A nanobody against the Doc toxin

Doc, the death on curing protein, is the toxin of a bacterial toxin-antitoxin pair. The site considered here is mostly helical, with a short stretch of strand alongside, and it mixes hydrophobic side chains with charged ones, many of them acidic.

The target sequence, which may cover only part of the protein: MSGLFKIRYLSTAENDLDDIFDYILKDNPSAALSLLEKFDHSISQLALNPEIGVIPRDDRLKKLGYRMLIIDRYLVFYVVKTKTIQFRRVIHGARKYSFLL

The starting nanobody: QVQLQESGGGLVQAGGSLRLSCAASGYDTFSNLGGWYRQAPGKEREFVAAIGKKGGTNYADSVKGRFTISRDNAKNTVYLQMNSLKPEDTAVYYCAAFDFTMRRSGRYWGQGTQVTVSS

Structure prediction before any mutation:
């Protein structure tokens, strides 16, 4: 337990992930599985160290305590609560603005 | 812990049909992706079909038009309807599920069910 944060997905983040994987699966099942593995790996690292995500430059998101993790082409927005990492949205954004947000 | 149990395999004549089922237990979530793979003796395990939680599907070229994957989220079960079976479809069929909740993340496999198609 010490050093591990619990992972929690809000329903919006779960729905984002479901949409993403359904979309990719239709054309490329290997890419969908590869993305799952990348998410699994990155989220495991985050559970050990919740501060590896960047703080968005947007003042409103910064004020709300958001951090952002980049996984492949996706931006994963989360906040850190007491011993919990709460994922709030997963947005396709890696093409232009992934690490500028 | 997620456990997967396949059923519905057996011996069938070429041209026949079988319906495989894969029931998940341990969690209420059949994960974002459910799928079927198969392995014939002396060959590598190969992809057959996959289905996403919102119903997106994909099939290996060798089974397109003959096999249909579906899911029943209320029963936490994924199905593979196999029609127009050929001897080349003979293999052990494995159910796979992928879970990203981090409690027991990873790929889960069932024990496999034998499908034998006689000419």

Residues are numbered sequentially along each chain, not by an antibody scheme. All structures and effects on binding described here are computed predictions, not laboratory measurements. Each mutant is made from, and compared with, the best design so far, called the template.

In the starting model, the nanobody's CDR2 lies along the target helix bearing D18, D19 and D22. CDR1 meets target F21 and L25, while CDR3 reaches target Y9, L36 and D40.

The substitution G106->A adds a methyl group to a CDR3 glycine that only grazes target D40. Predicted binding is essentially unchanged. The alanine finds no lasting partner. Elsewhere, binder K53 gains a salt bridge to target D18 while some packing on target Y9 and L25 is lost, and the starting design remains the template.

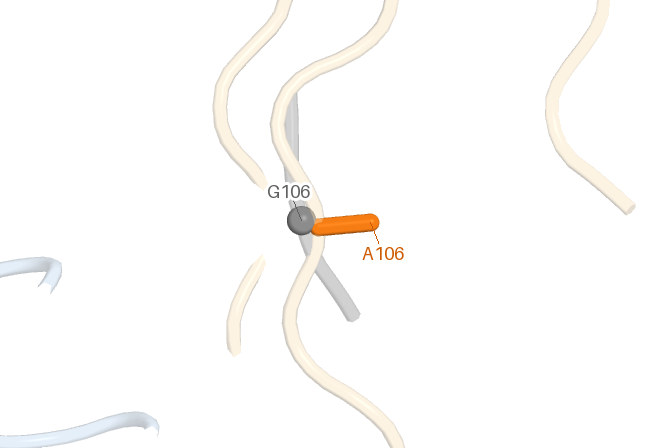
G106->A, with the old residue in gray and the new in orange; target residues, blue in these close-ups, are here too distant to appear. Throughout, dashed lines are the polar contacts of just the one model drawn; a bond that most other predictions lack is treated as absent in the text.

In CDR2, A50->G removes a methyl group that rests against target L25. The predicted effect is neutral, and the alanine stays. Glycine hardly reaches L25, and binder N32 loses its contact with target F21, so these contacts probably contribute little in this template.

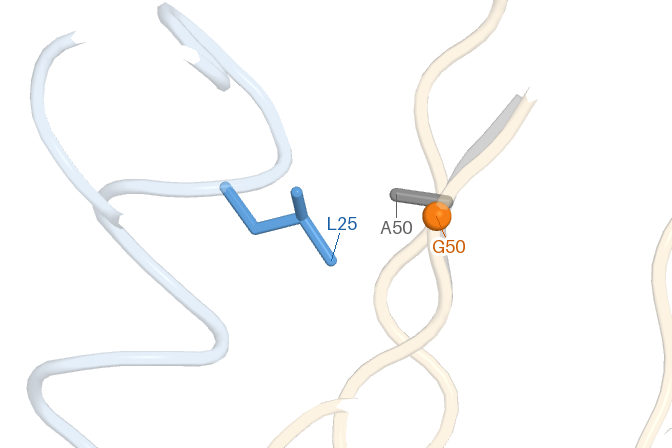
A50->G beside target L25.

D99->M exchanges an acidic CDR3 residue, which has no stable contact with the target, for an uncharged, flexible one. The mutant is predicted to bind more tightly and becomes the template. Methionine makes no stable contact either, and binder F100 even loses a backbone hydrogen bond to target Y9, so the contacts do not explain the gain. One possibility is that shedding a negative charge helps near an acidic surface.

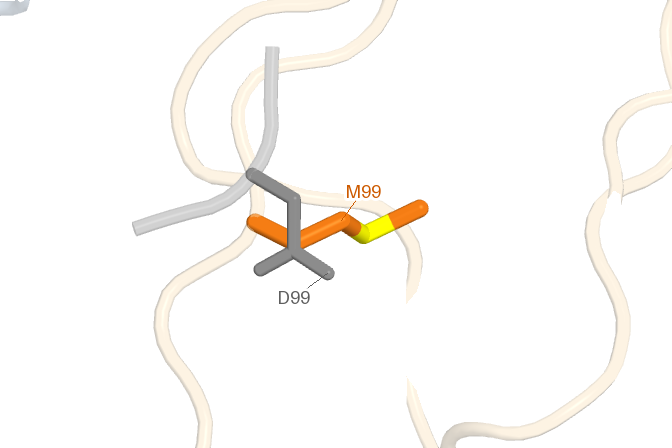
D99->M, with no target residue near enough to show.

K54->G strips the side chain from a CDR2 lysine that hydrogen-bonds to target N15, forms a salt bridge with D19 and lies against D18, D19 and D22. Its backbone also bonds to D22. The predicted effect is strongly negative, and the lysine is kept. The mutant cannot be placed on the target with confidence, so its contacts are unknown. Lysine probably suits this spot because its long hydrocarbon stem can lie along the helix while its positive tip meets the carboxylates.

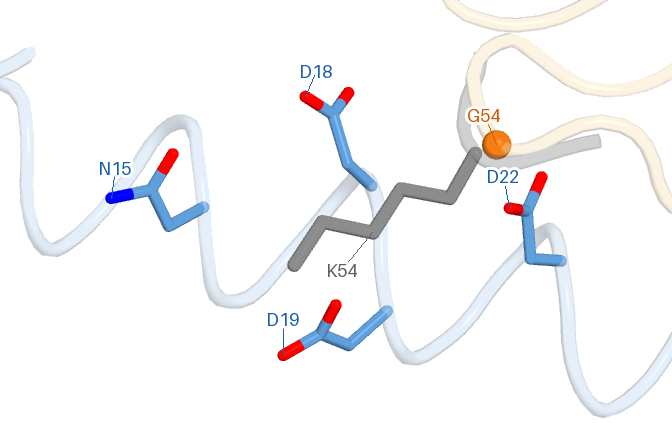
K54->G with target N15, D18, D19 and D22.

R104->I puts a branched hydrophobic residue in place of a CDR3 arginine that has no persistent target contact in this template. The substitution is predicted to impair binding and is dropped. Isoleucine also finds no partner, leaving no direct explanation, although a side chain branched close to the backbone may restrict the shape of the loop.

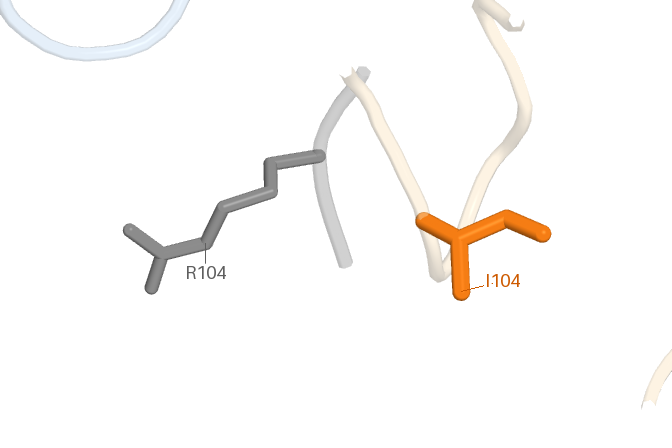
R104->I, with the earlier binder superimposed on the new pose and no target residue within range.

F98->N replaces a CDR3 aromatic ring that touches target L36 with a small polar amide. This mutant is predicted to bind much more tightly and takes over as the template. Asparagine still touches L36, and the notable change lies in CDR1, where binder F30 now settles against target Y9, E14 and L17. Binder R107 gives up its salt bridge to target E37, and binder K54 its packing on target D19. The likely reading is that the bulky ring prevents a better seating of the loops, which the smaller residue allows.

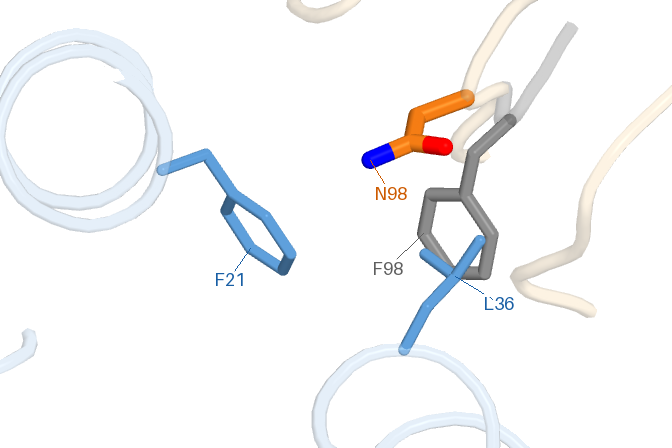
F98->N with target F21 and L36.

Nearby, F100->I alters a residue whose ring sits among target Y9, L17, F21 and L36. Predicted binding is reduced, so phenylalanine remains. Isoleucine holds on to target F21 and L36 and adds F39, but it leaves Y9 and L17, and binder F30 comes away from its own patch. Binder L33 picks up target A32 and L36, apparently too little to compensate. A broad ring seems better able to span this hydrophobic surface and support the position of CDR1.

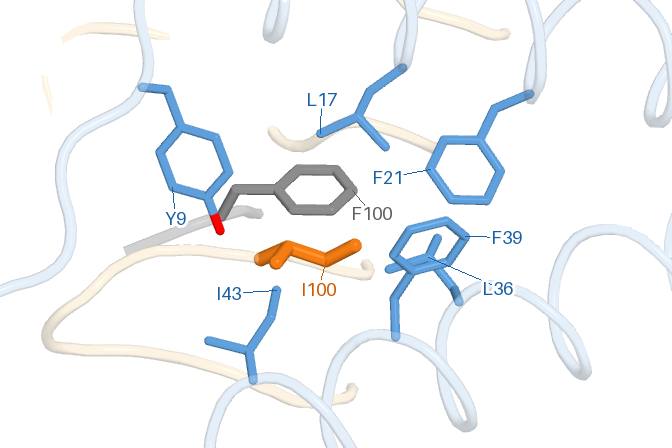
F100->I among target Y9, L17, F21, L36, F39 and I43.

F30->R puts a positive charge where the CDR1 ring meets target Y9, E14 and L17. The mutant is predicted to bind more weakly and is set aside. Arginine forms salt bridges with target E14 and D18, but no longer covers Y9 or L17, and binder N32 loses its packing on target D18 and F21. Salt bridges must compete with water, and here they seem to be worth less than the nonpolar contact they replace.

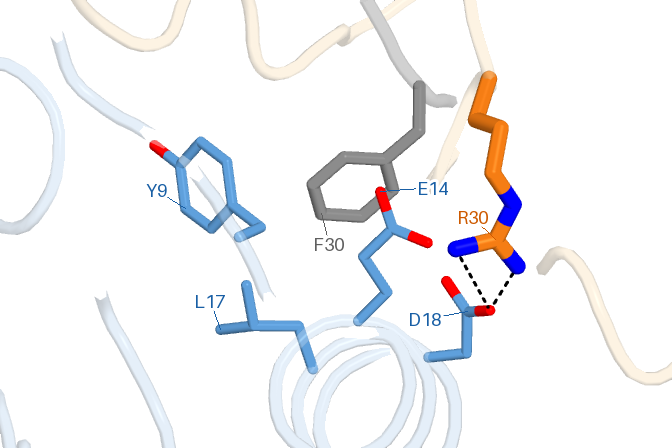
F30->R with target Y9, E14, L17 and D18.

S105->D changes a CDR3 serine that hydrogen-bonds to the backbone of target L36 and D40, and also bonds to D40 through its own backbone. Predicted binding is greatly reduced, and the template stands. Aspartate keeps none of these bonds, and binder M102 loses both its contact with target K6 and its backbone pairing with I7. A carboxylate cannot donate a hydrogen bond as a hydroxyl does, and repulsion from target D40 probably pushes this part of the loop away.

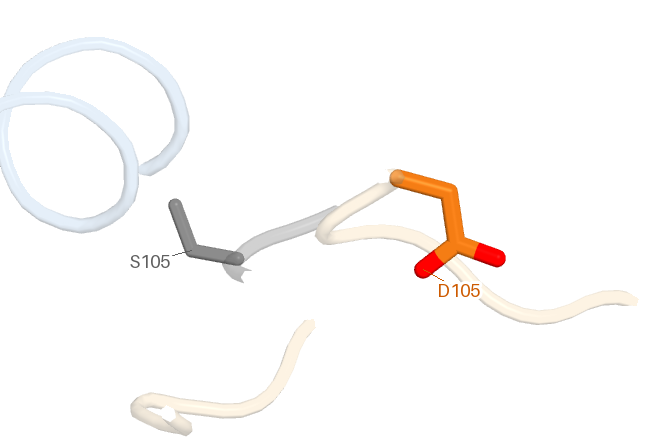
S105->D, with the earlier binder overlaid on the new pose and no target residue close enough to draw.

R104->G returns to the CDR3 arginine, which in the present template lies against target D40 and forms a salt bridge with it. Predicted binding is about the same, and the arginine is retained. Glycine only brushes target Y9, D40 and I43, but its neighbors gain contacts: binder T101 makes a backbone hydrogen bond to target Y9, while binder F100 and S105 meet target F39 and L36, respectively. These may offset the lost salt bridge. The result also suggests that isoleucine's earlier penalty comes from shape more than lost charge, though the templates differ.

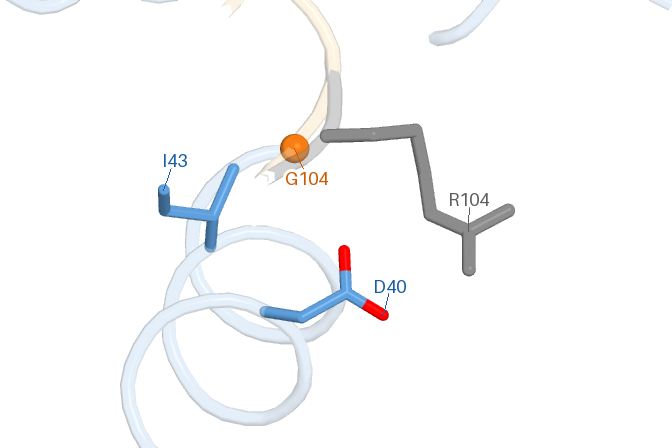
R104->G with target D40 and I43.

In CDR1, L33->I moves the branch point of a binder leucine that contacts target L25. The predicted effect is negative, and leucine stays. Isoleucine itself touches more of the target, reaching F21 and A32 as well as L25, but binder F100 loses target F21 and L36, and binder N32 loses target D18. The local gain appears to come at the expense of neighbors that share the same surface.

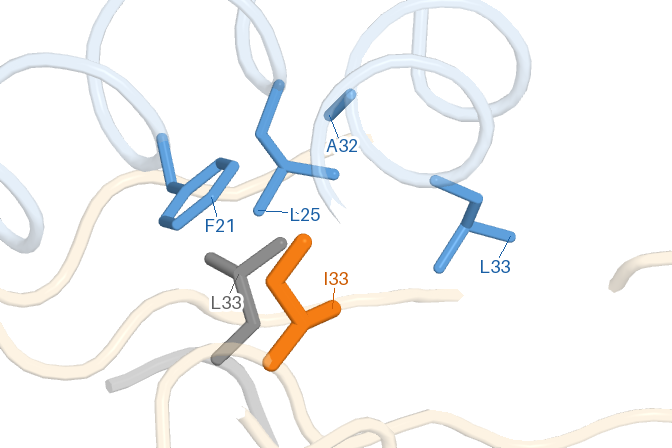
Binder L33->I with target F21, L25, A32 and L33.

G56->V adds a branched side chain to a CDR2 glycine whose only contact is a backbone hydrogen bond to target D22. The substitution is predicted to improve binding and is carried into the template. Valine preserves that bond and also nestles against target D22, L25 and K26, with no contact lost elsewhere. It probably covers unused surface on the helix without disturbing the loop.

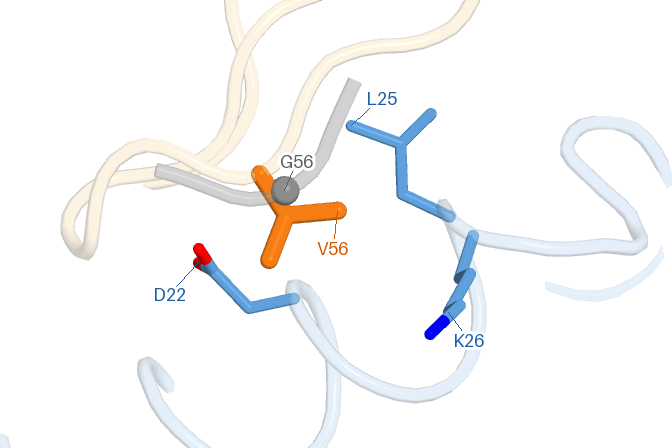
G56->V with target D22, L25 and K26.

T101->S takes a methyl group from a CDR3 threonine in marginal contact with target I7 and Y9. This mutant is predicted to bind more weakly and is not kept. Serine has no lasting contact, and a salt bridge between binder D28 and target R8 disappears. The effect looks indirect, perhaps because threonine steadies the loop between binder F100 and M102.

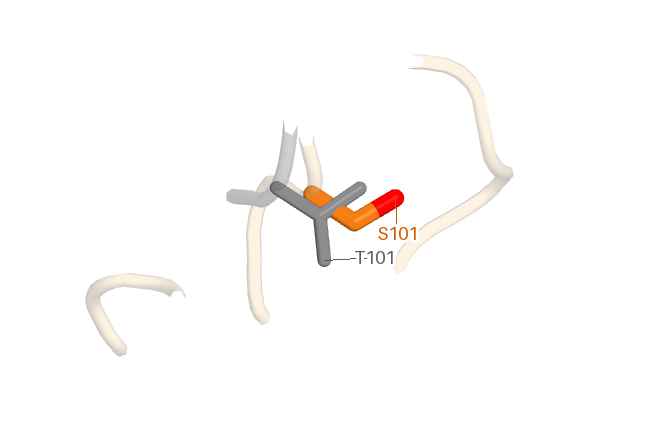
T101->S, with no target residue within drawing distance.

G55->E introduces an acidic side chain at another CDR2 glycine whose backbone bonds to target D22. Predicted binding is effectively unchanged, as is the template. The backbone bond survives and glutamate adds no contact, while binder V56 slips off target L25. The new side chain presumably points toward solvent, which would explain why its charge is tolerated beside an acidic helix.

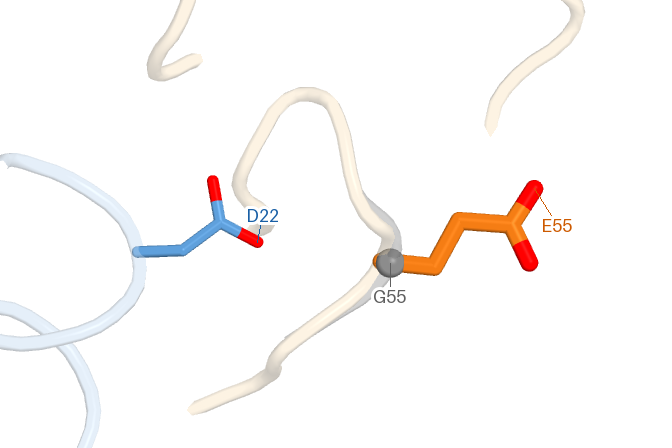
G55->E beside target D22.

R103->Y places an aromatic ring at a CDR3 position where arginine scarcely reaches target I43. The predicted effect is negligible, and the substitution is not adopted. Tyrosine does lie against target L4 and K6, but these residues are near the start of the chain at the rim of the site, where added contact may be worth little.

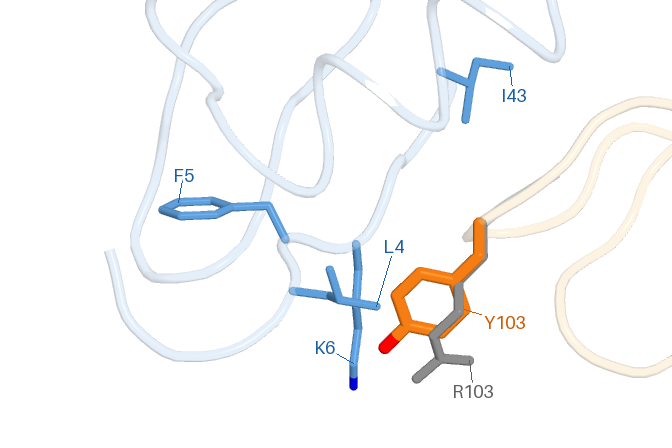
R103->Y with target L4, F5, K6 and I43.

F30->G removes the CDR1 ring that rests on target Y9, E14 and L17. The substitution is predicted to impair binding severely, and phenylalanine is kept. Glycine has no stable contact, the salt bridge from binder D28 to target R8 is lost, and binder L33 shifts from target F21 to L36. Together with the milder penalty for arginine, which still reaches target E14, this suggests that the patch needs to be covered and that an aromatic ring does it best of the residues tried.

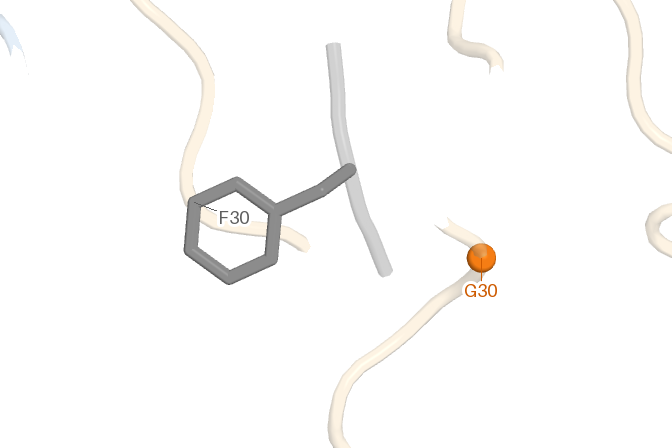
F30->G, with the earlier binder superimposed on the new pose and no target residue near enough to show.

The best design overall carries D99->M, F98->N and G56->V. It is predicted to bind much more tightly than the starting nanobody, and its interface is modelled with confidence.

Its sequence: QVQLQESGGGLVQAGGSLRLSCAASGYDTFSNLGGWYRQAPGKEREFVAAIGKKGVTNYADSVKGRFTISRDNAKNTVYLQMNSLKPEDTAVYYCAANMFTMRRSGRYWGQGTQVTVSS

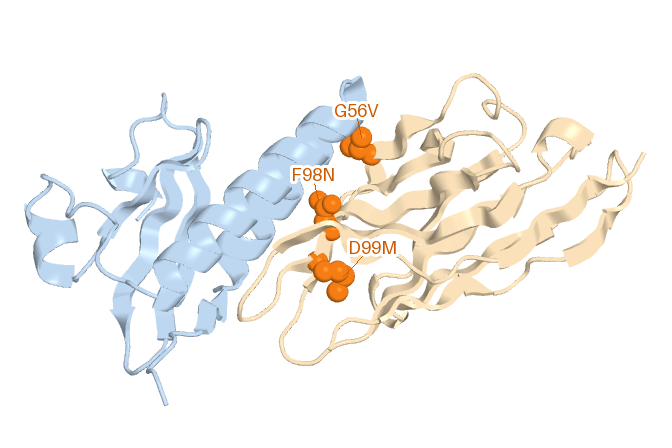
The final complex, with the target in pale blue, the binder in pale orange and the side chains from F98->N, D99->M and G56->V as orange spheres.

The predictions favor a binder that meets Doc's hydrophobic surface with aromatic rings: F30 over target Y9, E14 and L17, and F100 across target Y9, L17, F21 and L36. Around them, fit seems to matter more than bulk, with leucine preferred to isoleucine at binder position 33 and asparagine much preferred to phenylalanine at 98. Along the acidic helix, they favor a long, positive side chain at binder position 54, a CDR2 backbone that hydrogen-bonds to target D22, and a compact hydrophobic residue at 56. In CDR3, they favor a small hydrogen-bond donor at 105 beside target L36 and D40, and, for less evident reasons, threonine at 101 and methionine over aspartate at 99.

On the same predictions, the changes to avoid in the binder are removing either aromatic ring, deleting the side chain of K54, placing an acid at 105 and putting isoleucine at 104. Positions 50, 55, 103 and 106 tolerate the substitutions tried without gaining from them. A new salt bridge or extra packing is unlikely to help if it displaces the aromatic contacts at the center of the site.